# Nanobody variants against a Bacillaceae transposase

The binder covers a largely helical surface of a transposase from Bacillaceae. Hydrophobic side chains lie among charged and polar ones along these helices, and an adjoining loop and a phenylalanine from a strand complete the site. The binder is a 123-residue nanobody (VHH) that meets this surface with all three CDR loops and part of its framework.

Target sequence: MKGKEGTKGFFVFSKKHGRTYVYLVRATYKNQKKKNIPLFSFGRLEDALNNMYDWRDNFDLFPILLSELGYSWEDLHEWILTLETGYSKYGRKLCIAND

Starting binder sequence: EVQLVESGGGVVQPGGSLRLSCAASGFTDSKYHMYWYRQAAGIERELIAAISDIGSTLYVDSVKGRFTISRDNSENTMYLQMNSLRAEDTGLYYCARYPKGSVRPFSQESFIWGQGTLVTVSS

Co-folded model of the target and the binder:
Amino acid sequence: MKGKEGTKGFFVFSKKHGRTYVYLVRATYKNQKKKNIPLFSFGRLEDALNNMYDWRDNFDLFPILLSELGYSWEDLHEWILTLETGYSKYGRKLCIAND
Amino acid sequence: EVQLVESGGGVVQPGGSLRLSCAASGFTDSKYHMYWYRQAAGIERELIAAISDIGSTLYVDSVKGRFTISRDNSENTMYLQMNSLRAEDTGLYYCARYPKGSVRPFSQESFIWGQGTLVTVSS
């Protein structure tokens, strides 16, 4: 319940062998070092977007792990906009990490 | 076949306002998102605003607070209200829709595009 708005994760893209993978991570600090904690793996970028379309068409398919982290129907639509455009919900162009 | 037609462009003074429209024809309800892009002379098209099928919106920093995207699904029309226009807003404004079917994330080349409507901001 608390932490949903202030601790939501962000997308990280990782390119590996010519394929791009999508993860949801949360930044944390341990011993004054930034560390990304993985929250969810969406798989390959194309699969991630297709799965999000499936979840939009039938929200009962939305992963329970994401619901438990506090993500919702509106988050799903924001994610789809981001994956279609490459821009975050705050209007910043995303960079794809190299492998 | 989906067709997108922009309208509402014109010449306006700095600080002025314009309202752009994008009418979609050819079809039928489908859950799709819509986008406004603009292209200044000599540069690539850039995203300026997006709206989801449920009304979630996205704006790039350069237009936040000045532009408002909206849509009327019953009329298959999207709008862009542009206020406090500046010279750097001059350009060709395109509406776009993401195609159904094969998905290529981050690829604006996959979008269905309108022909564009010209906006000129000059004193």

All structures are computer models, and all binding effects are predicted from them rather than measured. Residues are numbered sequentially along each chain, not by an antibody scheme. Each step is made on the best design so far and compared with it.

## 1. A50D+F106Q

With A50D+F106Q, the binder likely ranks far below the starting design. Originally, A50 in CDR2 only grazes target L81, while F106 in CDR3 lies against target F13, L83, G86 and I96. The variant cannot be placed reliably, so its contacts are unknown. Polar groups may suit these mostly hydrophobic surroundings poorly, but the two effects cannot be separated. Neither mutation is kept.

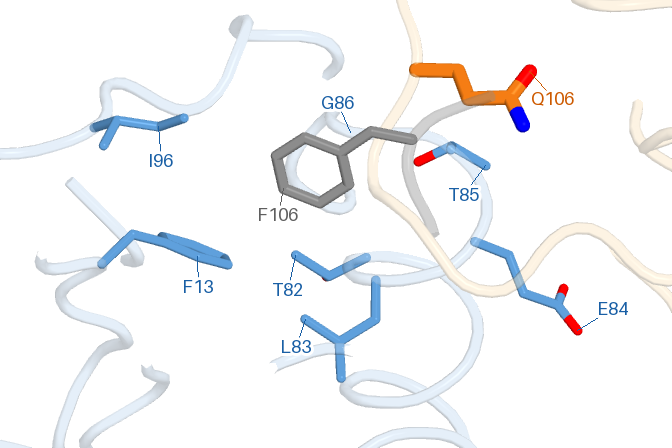
F106Q is shown with the old side chain in gray, the new one in orange and target residues, including F13, L83 and I96, in blue. Only one of the repeated predictions is pictured each time, with dashes for its possible hydrogen bonds; only those that persist from model to model count as bonds in the text.

## 2. P105L

P105L is predicted to weaken binding and is dropped. The CDR3 proline rests against target L45, E46 and L49, whereas the leucine variant has no dependable modelled position. Leucine is also hydrophobic, so the proline's compact shape or its restraint on the backbone may be what matters.

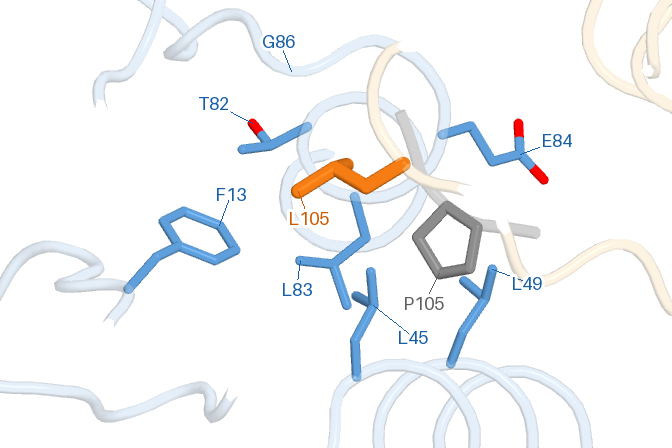
P105L is shown with target residues including F13, L45, L49 and L83.

## 3. Y98K

The Y98K variant gains predicted affinity and becomes the best design so far. Y98 in CDR3 contacts target E84; the lysine keeps that contact and also reaches target Y53. Binder F106 adds a backbone hydrogen bond to target E84 and a contact with L94, while binder V103 loosens from target L49 and Y53. A positive charge beside the acidic E84 plausibly helps, despite the like charge of target R56 nearby.

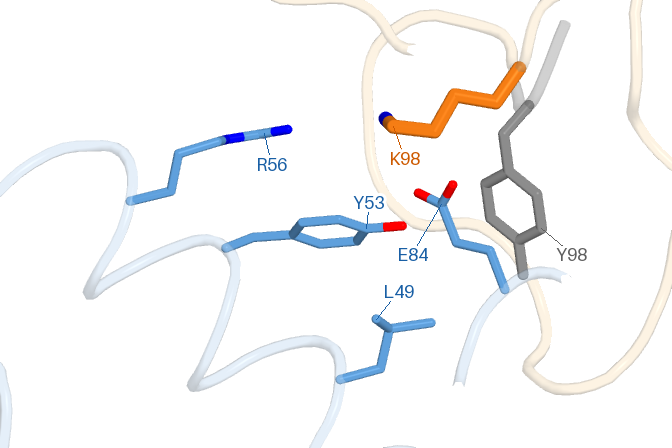
Y98K is shown with target L49, Y53, R56 and E84.

## 4. F106R

The model estimates that F106R greatly diminishes binding. The phenylalanine contacts target F13, L83, G86, L94 and I96, with backbone hydrogen bonds to L83 and E84. Arginine loses both bonds and lies along target E84, T85, I96 and D99, bonding to the I96 backbone. A charged side chain appears to be a poor substitute in this hydrophobic patch, and F106 stays.

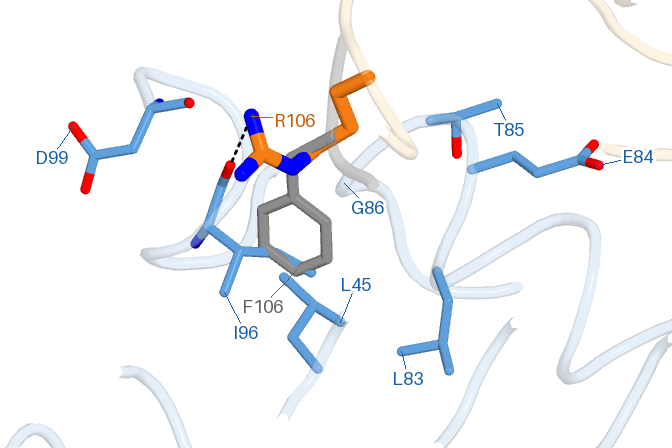
F106R is shown with target residues including L83, E84, I96 and D99.

## 5. F106Y+S107H

With F106Y+S107H, the binder likely ranks below the best design so far. Y106 keeps the backbone bonds and adds hydrogen bonds to target D99 and the I96 backbone, but no longer nestles against target F13, L83, G86 or L94. Binder S107 had a backbone bond to target E84, whereas H107 makes no lasting contact. Either loss could contribute, and the pair is discarded.

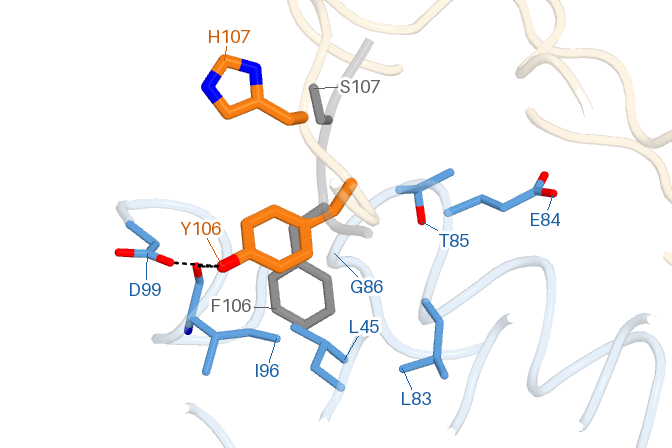
F106Y+S107H is shown with target residues including L45, E84, I96 and D99.

## 6. S56G+S102T

S56G+S102T has no clear effect on predicted binding. S56 in CDR2 only skims target E74, H77, E78 and L81, as S102 in CDR3 does target N50 and Y53. Their replacements also stay at the margin, which suggests that neither serine contributes much. The pair is not adopted.

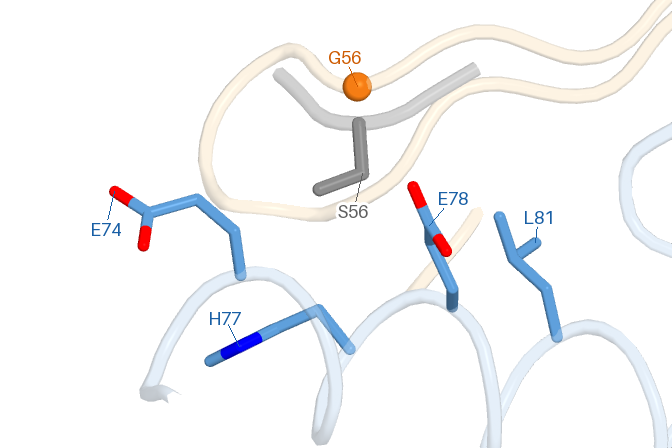
S56G is shown with target E74, H77, E78 and L81.

## 7. P105D

The P105D variant loses predicted affinity. Of the proline's target partners, L45, E46 and L49, aspartate retains only a faint contact with L45. Neighbouring binder F106 also loses its backbone bond to target L83. Together with step 2, this suggests that proline both fits the surface and shapes the loop, and it is retained.

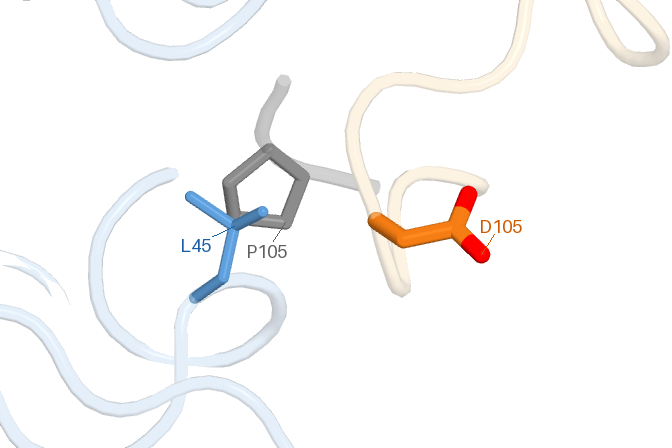
P105D is shown with target L45, with the old binder laid onto the new pose.

## 8. S56G

The model estimates that S56G alone leaves binding essentially unchanged. Glycine gives up the serine's glancing contacts with the target helix, and other binder contacts shift in both directions. As in step 6, the serine side chain seems dispensable, but removing it brings no advantage and the mutation is set aside.

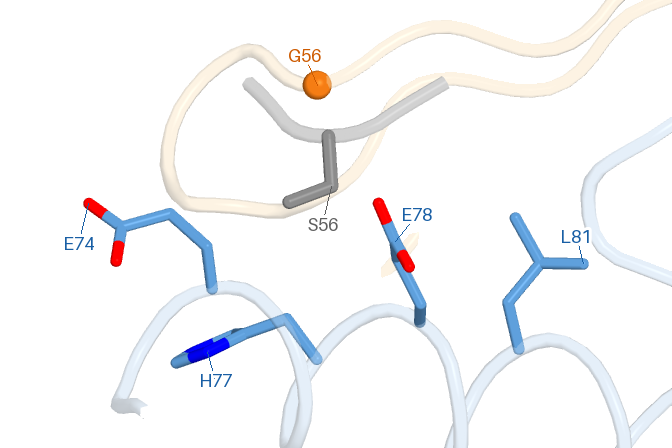
S56G is shown beside target E74, H77, E78 and L81.

## 9. V103A

With V103A, the binder likely ranks alongside the best design so far. In the Y98K background, this CDR3 valine only brushes target L49 and Y53, and alanine does the same. There appears to be little contact to lose by shortening it. V103 remains.

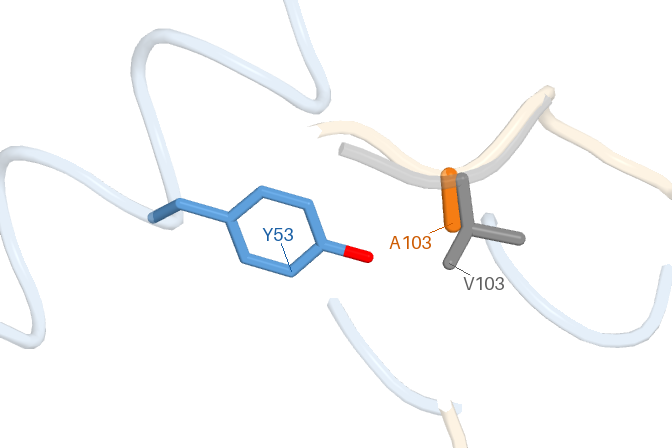
V103A is shown with target Y53.

## 10. F106Y

F106Y alone is predicted to weaken binding and is not kept. Tyrosine preserves the backbone bonds to target L83 and E84 and still meets G86 and I96, but trades packing against target F13, L83 and L94 for L45 and T85. The added hydroxyl probably keeps the ring from settling into the hydrophobic patch, a penalty that appears even without S107H.

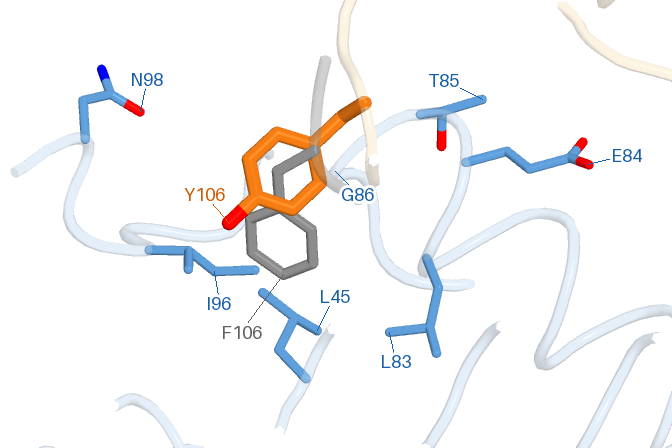
F106Y is shown with target residues including L45, L83, T85 and I96.

## 11. S102H

The S102H variant roughly keeps its predicted affinity. Where serine is only just within reach of target N50 and Y53, histidine rests against N50 and hydrogen bonds to it. A bond at the rim of the interface may do little more than replace one with water. The mutation is not carried forward.

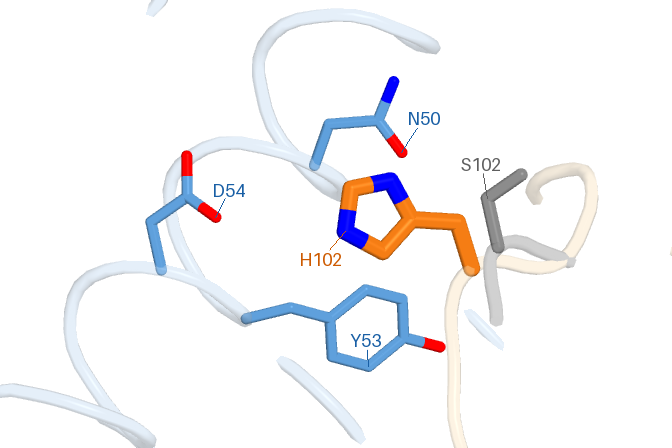
S102H is shown with target N50, Y53 and D54.

## 12. G101Y

The model estimates that G101Y does not appreciably change binding. The CDR3 glycine hardly meets target Y53, whereas tyrosine contacts target Y53 and D57 and hydrogen bonds to D57. Binder K100 and S102 gain hydrogen bonds too, while binder K98 loses target Y53. The contacts do not explain the lack of benefit, and G101 stays.

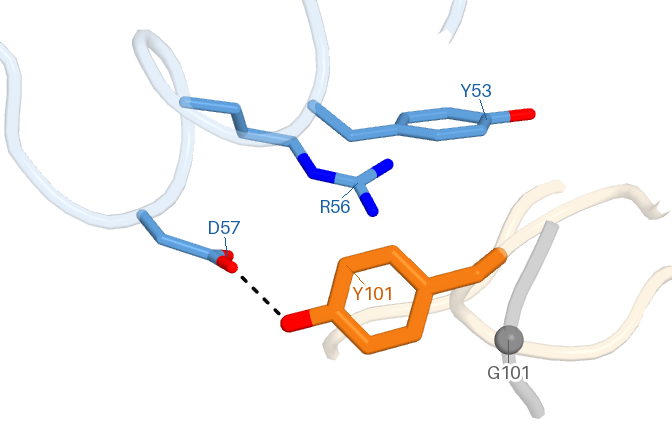
G101Y is shown with target Y53, R56 and D57.

## 13. D53S+S56H

With D53S+S56H, the binder likely ranks above the best design so far, and both CDR2 mutations join Y98K. S53 hydrogen bonds to target H77 as the aspartate did, while H56 lies against target E74 and E78, which serine scarcely reached. Binder H33 also gains a bond to the H77 backbone. Fuller contact and the removal of a negative charge near these glutamates could both help, but neither mutation is tested alone.

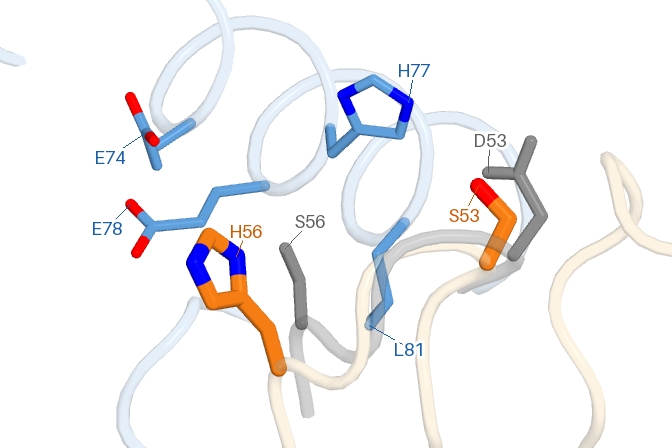
D53S+S56H is shown with target E74, H77, E78 and L81.

## 14. H33S

H33S weakens predicted binding and is rejected. The CDR1 histidine sits against target H77, I80 and L81 and hydrogen bonds to the H77 backbone. Serine exchanges all of this for a hydrogen bond to target E84, and binder S53 loses its bond to H77. The short side chain probably leaves this part of the helix poorly covered.

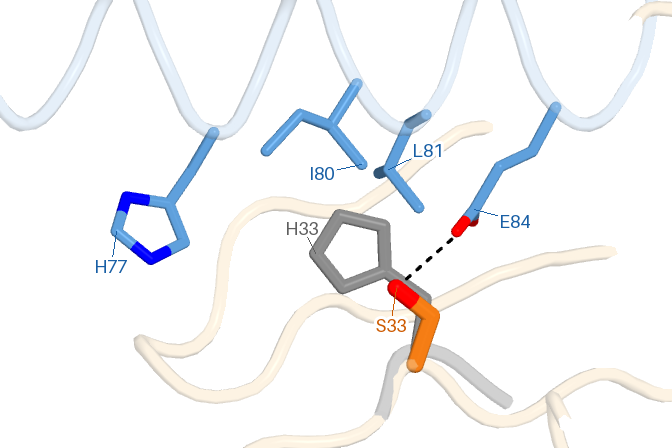
H33S is shown with target H77, I80, L81 and E84.

## 15. H33Y+S53N

The H33Y+S53N variant is expected to lose affinity. Y33 covers target H77, I80 and L81, reaches R56 and hydrogen bonds to H77, but lacks the histidine's bond to that residue's backbone. N53 bonds to target H77 as serine did. The missing backbone bond may matter, although the two mutations are not separated here. Neither is kept.

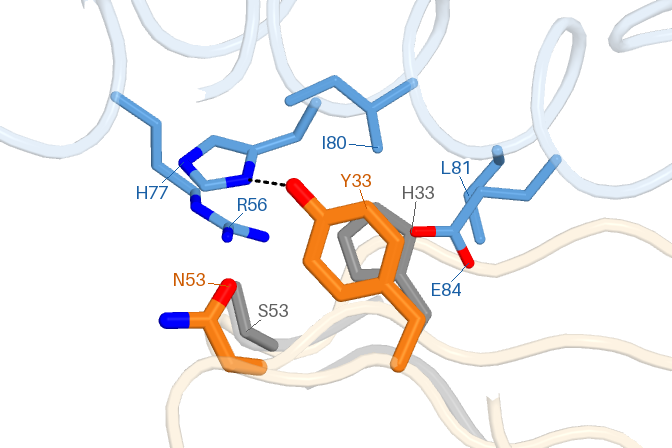
H33Y+S53N is shown with target R56, H77, I80, L81 and E84.

## 16. H33F

The model estimates that H33F diminishes binding. Phenylalanine keeps the contacts with target H77, I80 and L81, but its ring cannot hydrogen bond to the H77 backbone. Every replacement tried here loses that bond, suggesting that the position needs both a ring and a suitably placed donor. H33 is retained.

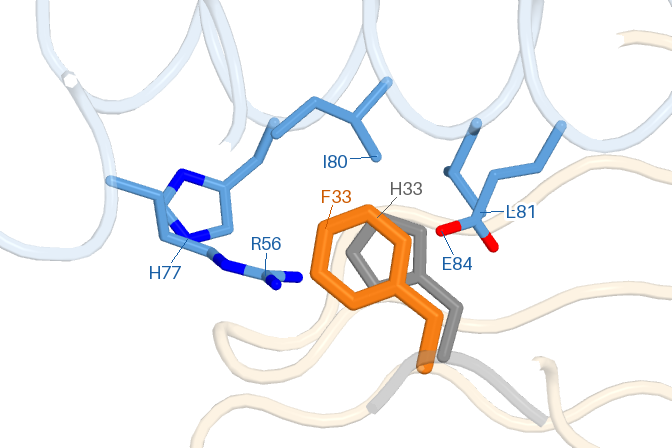
H33F is shown with target R56, H77, I80, L81 and E84.

## 17. P99R

With P99R, the binder likely ranks above the best design so far, and the mutation is kept. Neither proline nor arginine at this CDR3 position makes a persistent contact with the target. Elsewhere, binder K98 loses target Y53 and binder P105 loses target L49, so the contacts do not account for the gain. An effect on loop shape or overall charge is possible.

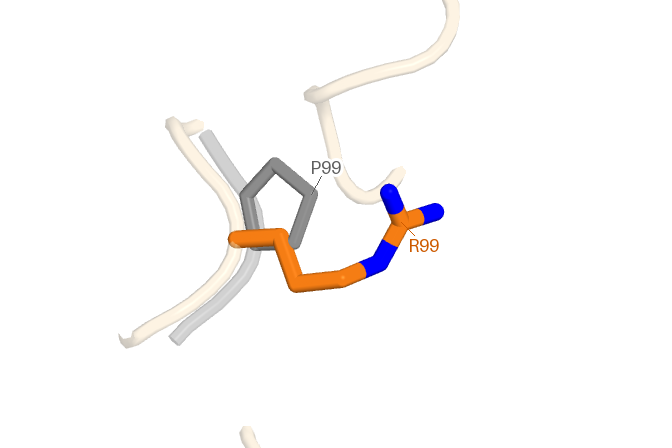
P99R is shown with no target residue close enough to be drawn.

## The final design

The best design overall carries D53S+S56H+Y98K+P99R. It is predicted to bind far better than the starting design, and its interface is modelled with confidence.

Final binder sequence: EVQLVESGGGVVQPGGSLRLSCAASGFTDSKYHMYWYRQAAGIERELIAAISSIGHTLYVDSVKGRFTISRDNSENTMYLQMNSLRAEDTGLYYCARKRKGSVRPFSQESFIWGQGTLVTVSS

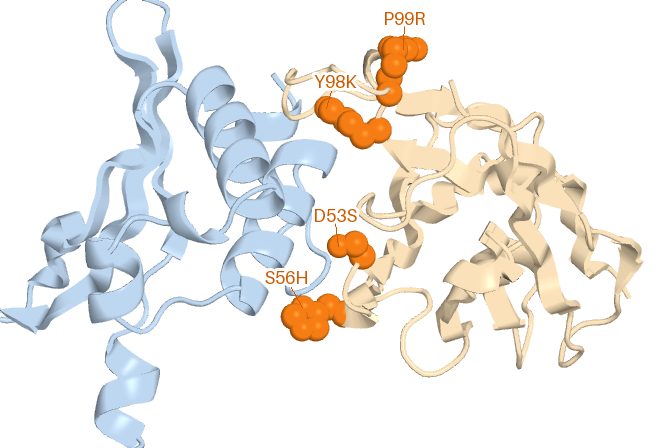
The final complex is shown with the target in pale blue, the binder in pale orange and the side chains that differ from the start as orange spheres.

## What the predictions favor for this target

In CDR3, the predictions favor phenylalanine at binder position 106, set against target F13, L83 and I96, with proline at 105 against target L45 and E46. In CDR1, they favor histidine at 33, which covers target H77, I80 and L81 while bonding to the helix backbone. Lysine is preferred to tyrosine at binder position 98, beside target E84. Serine at 53 and histidine at 56 are favored as a pair, facing target H77 and E74, and arginine is preferred to proline at 99 without a direct contact to explain it.

Several binder residues support the modelled interface but are not varied. Y35 bonds to target E84, I54 meets target W73, L47 and V60 lie against target Y87, and D61 forms a salt bridge with target R92.

The predictions argue against polar or charged groups at binder position 106, even a single hydroxyl, against leucine or aspartate at 105, and against replacements at 33 that give up the bond to the H77 backbone. The changes tried at 101 to 103 make little difference, even when they add hydrogen bonds, so more contacts alone do not ensure stronger predicted binding.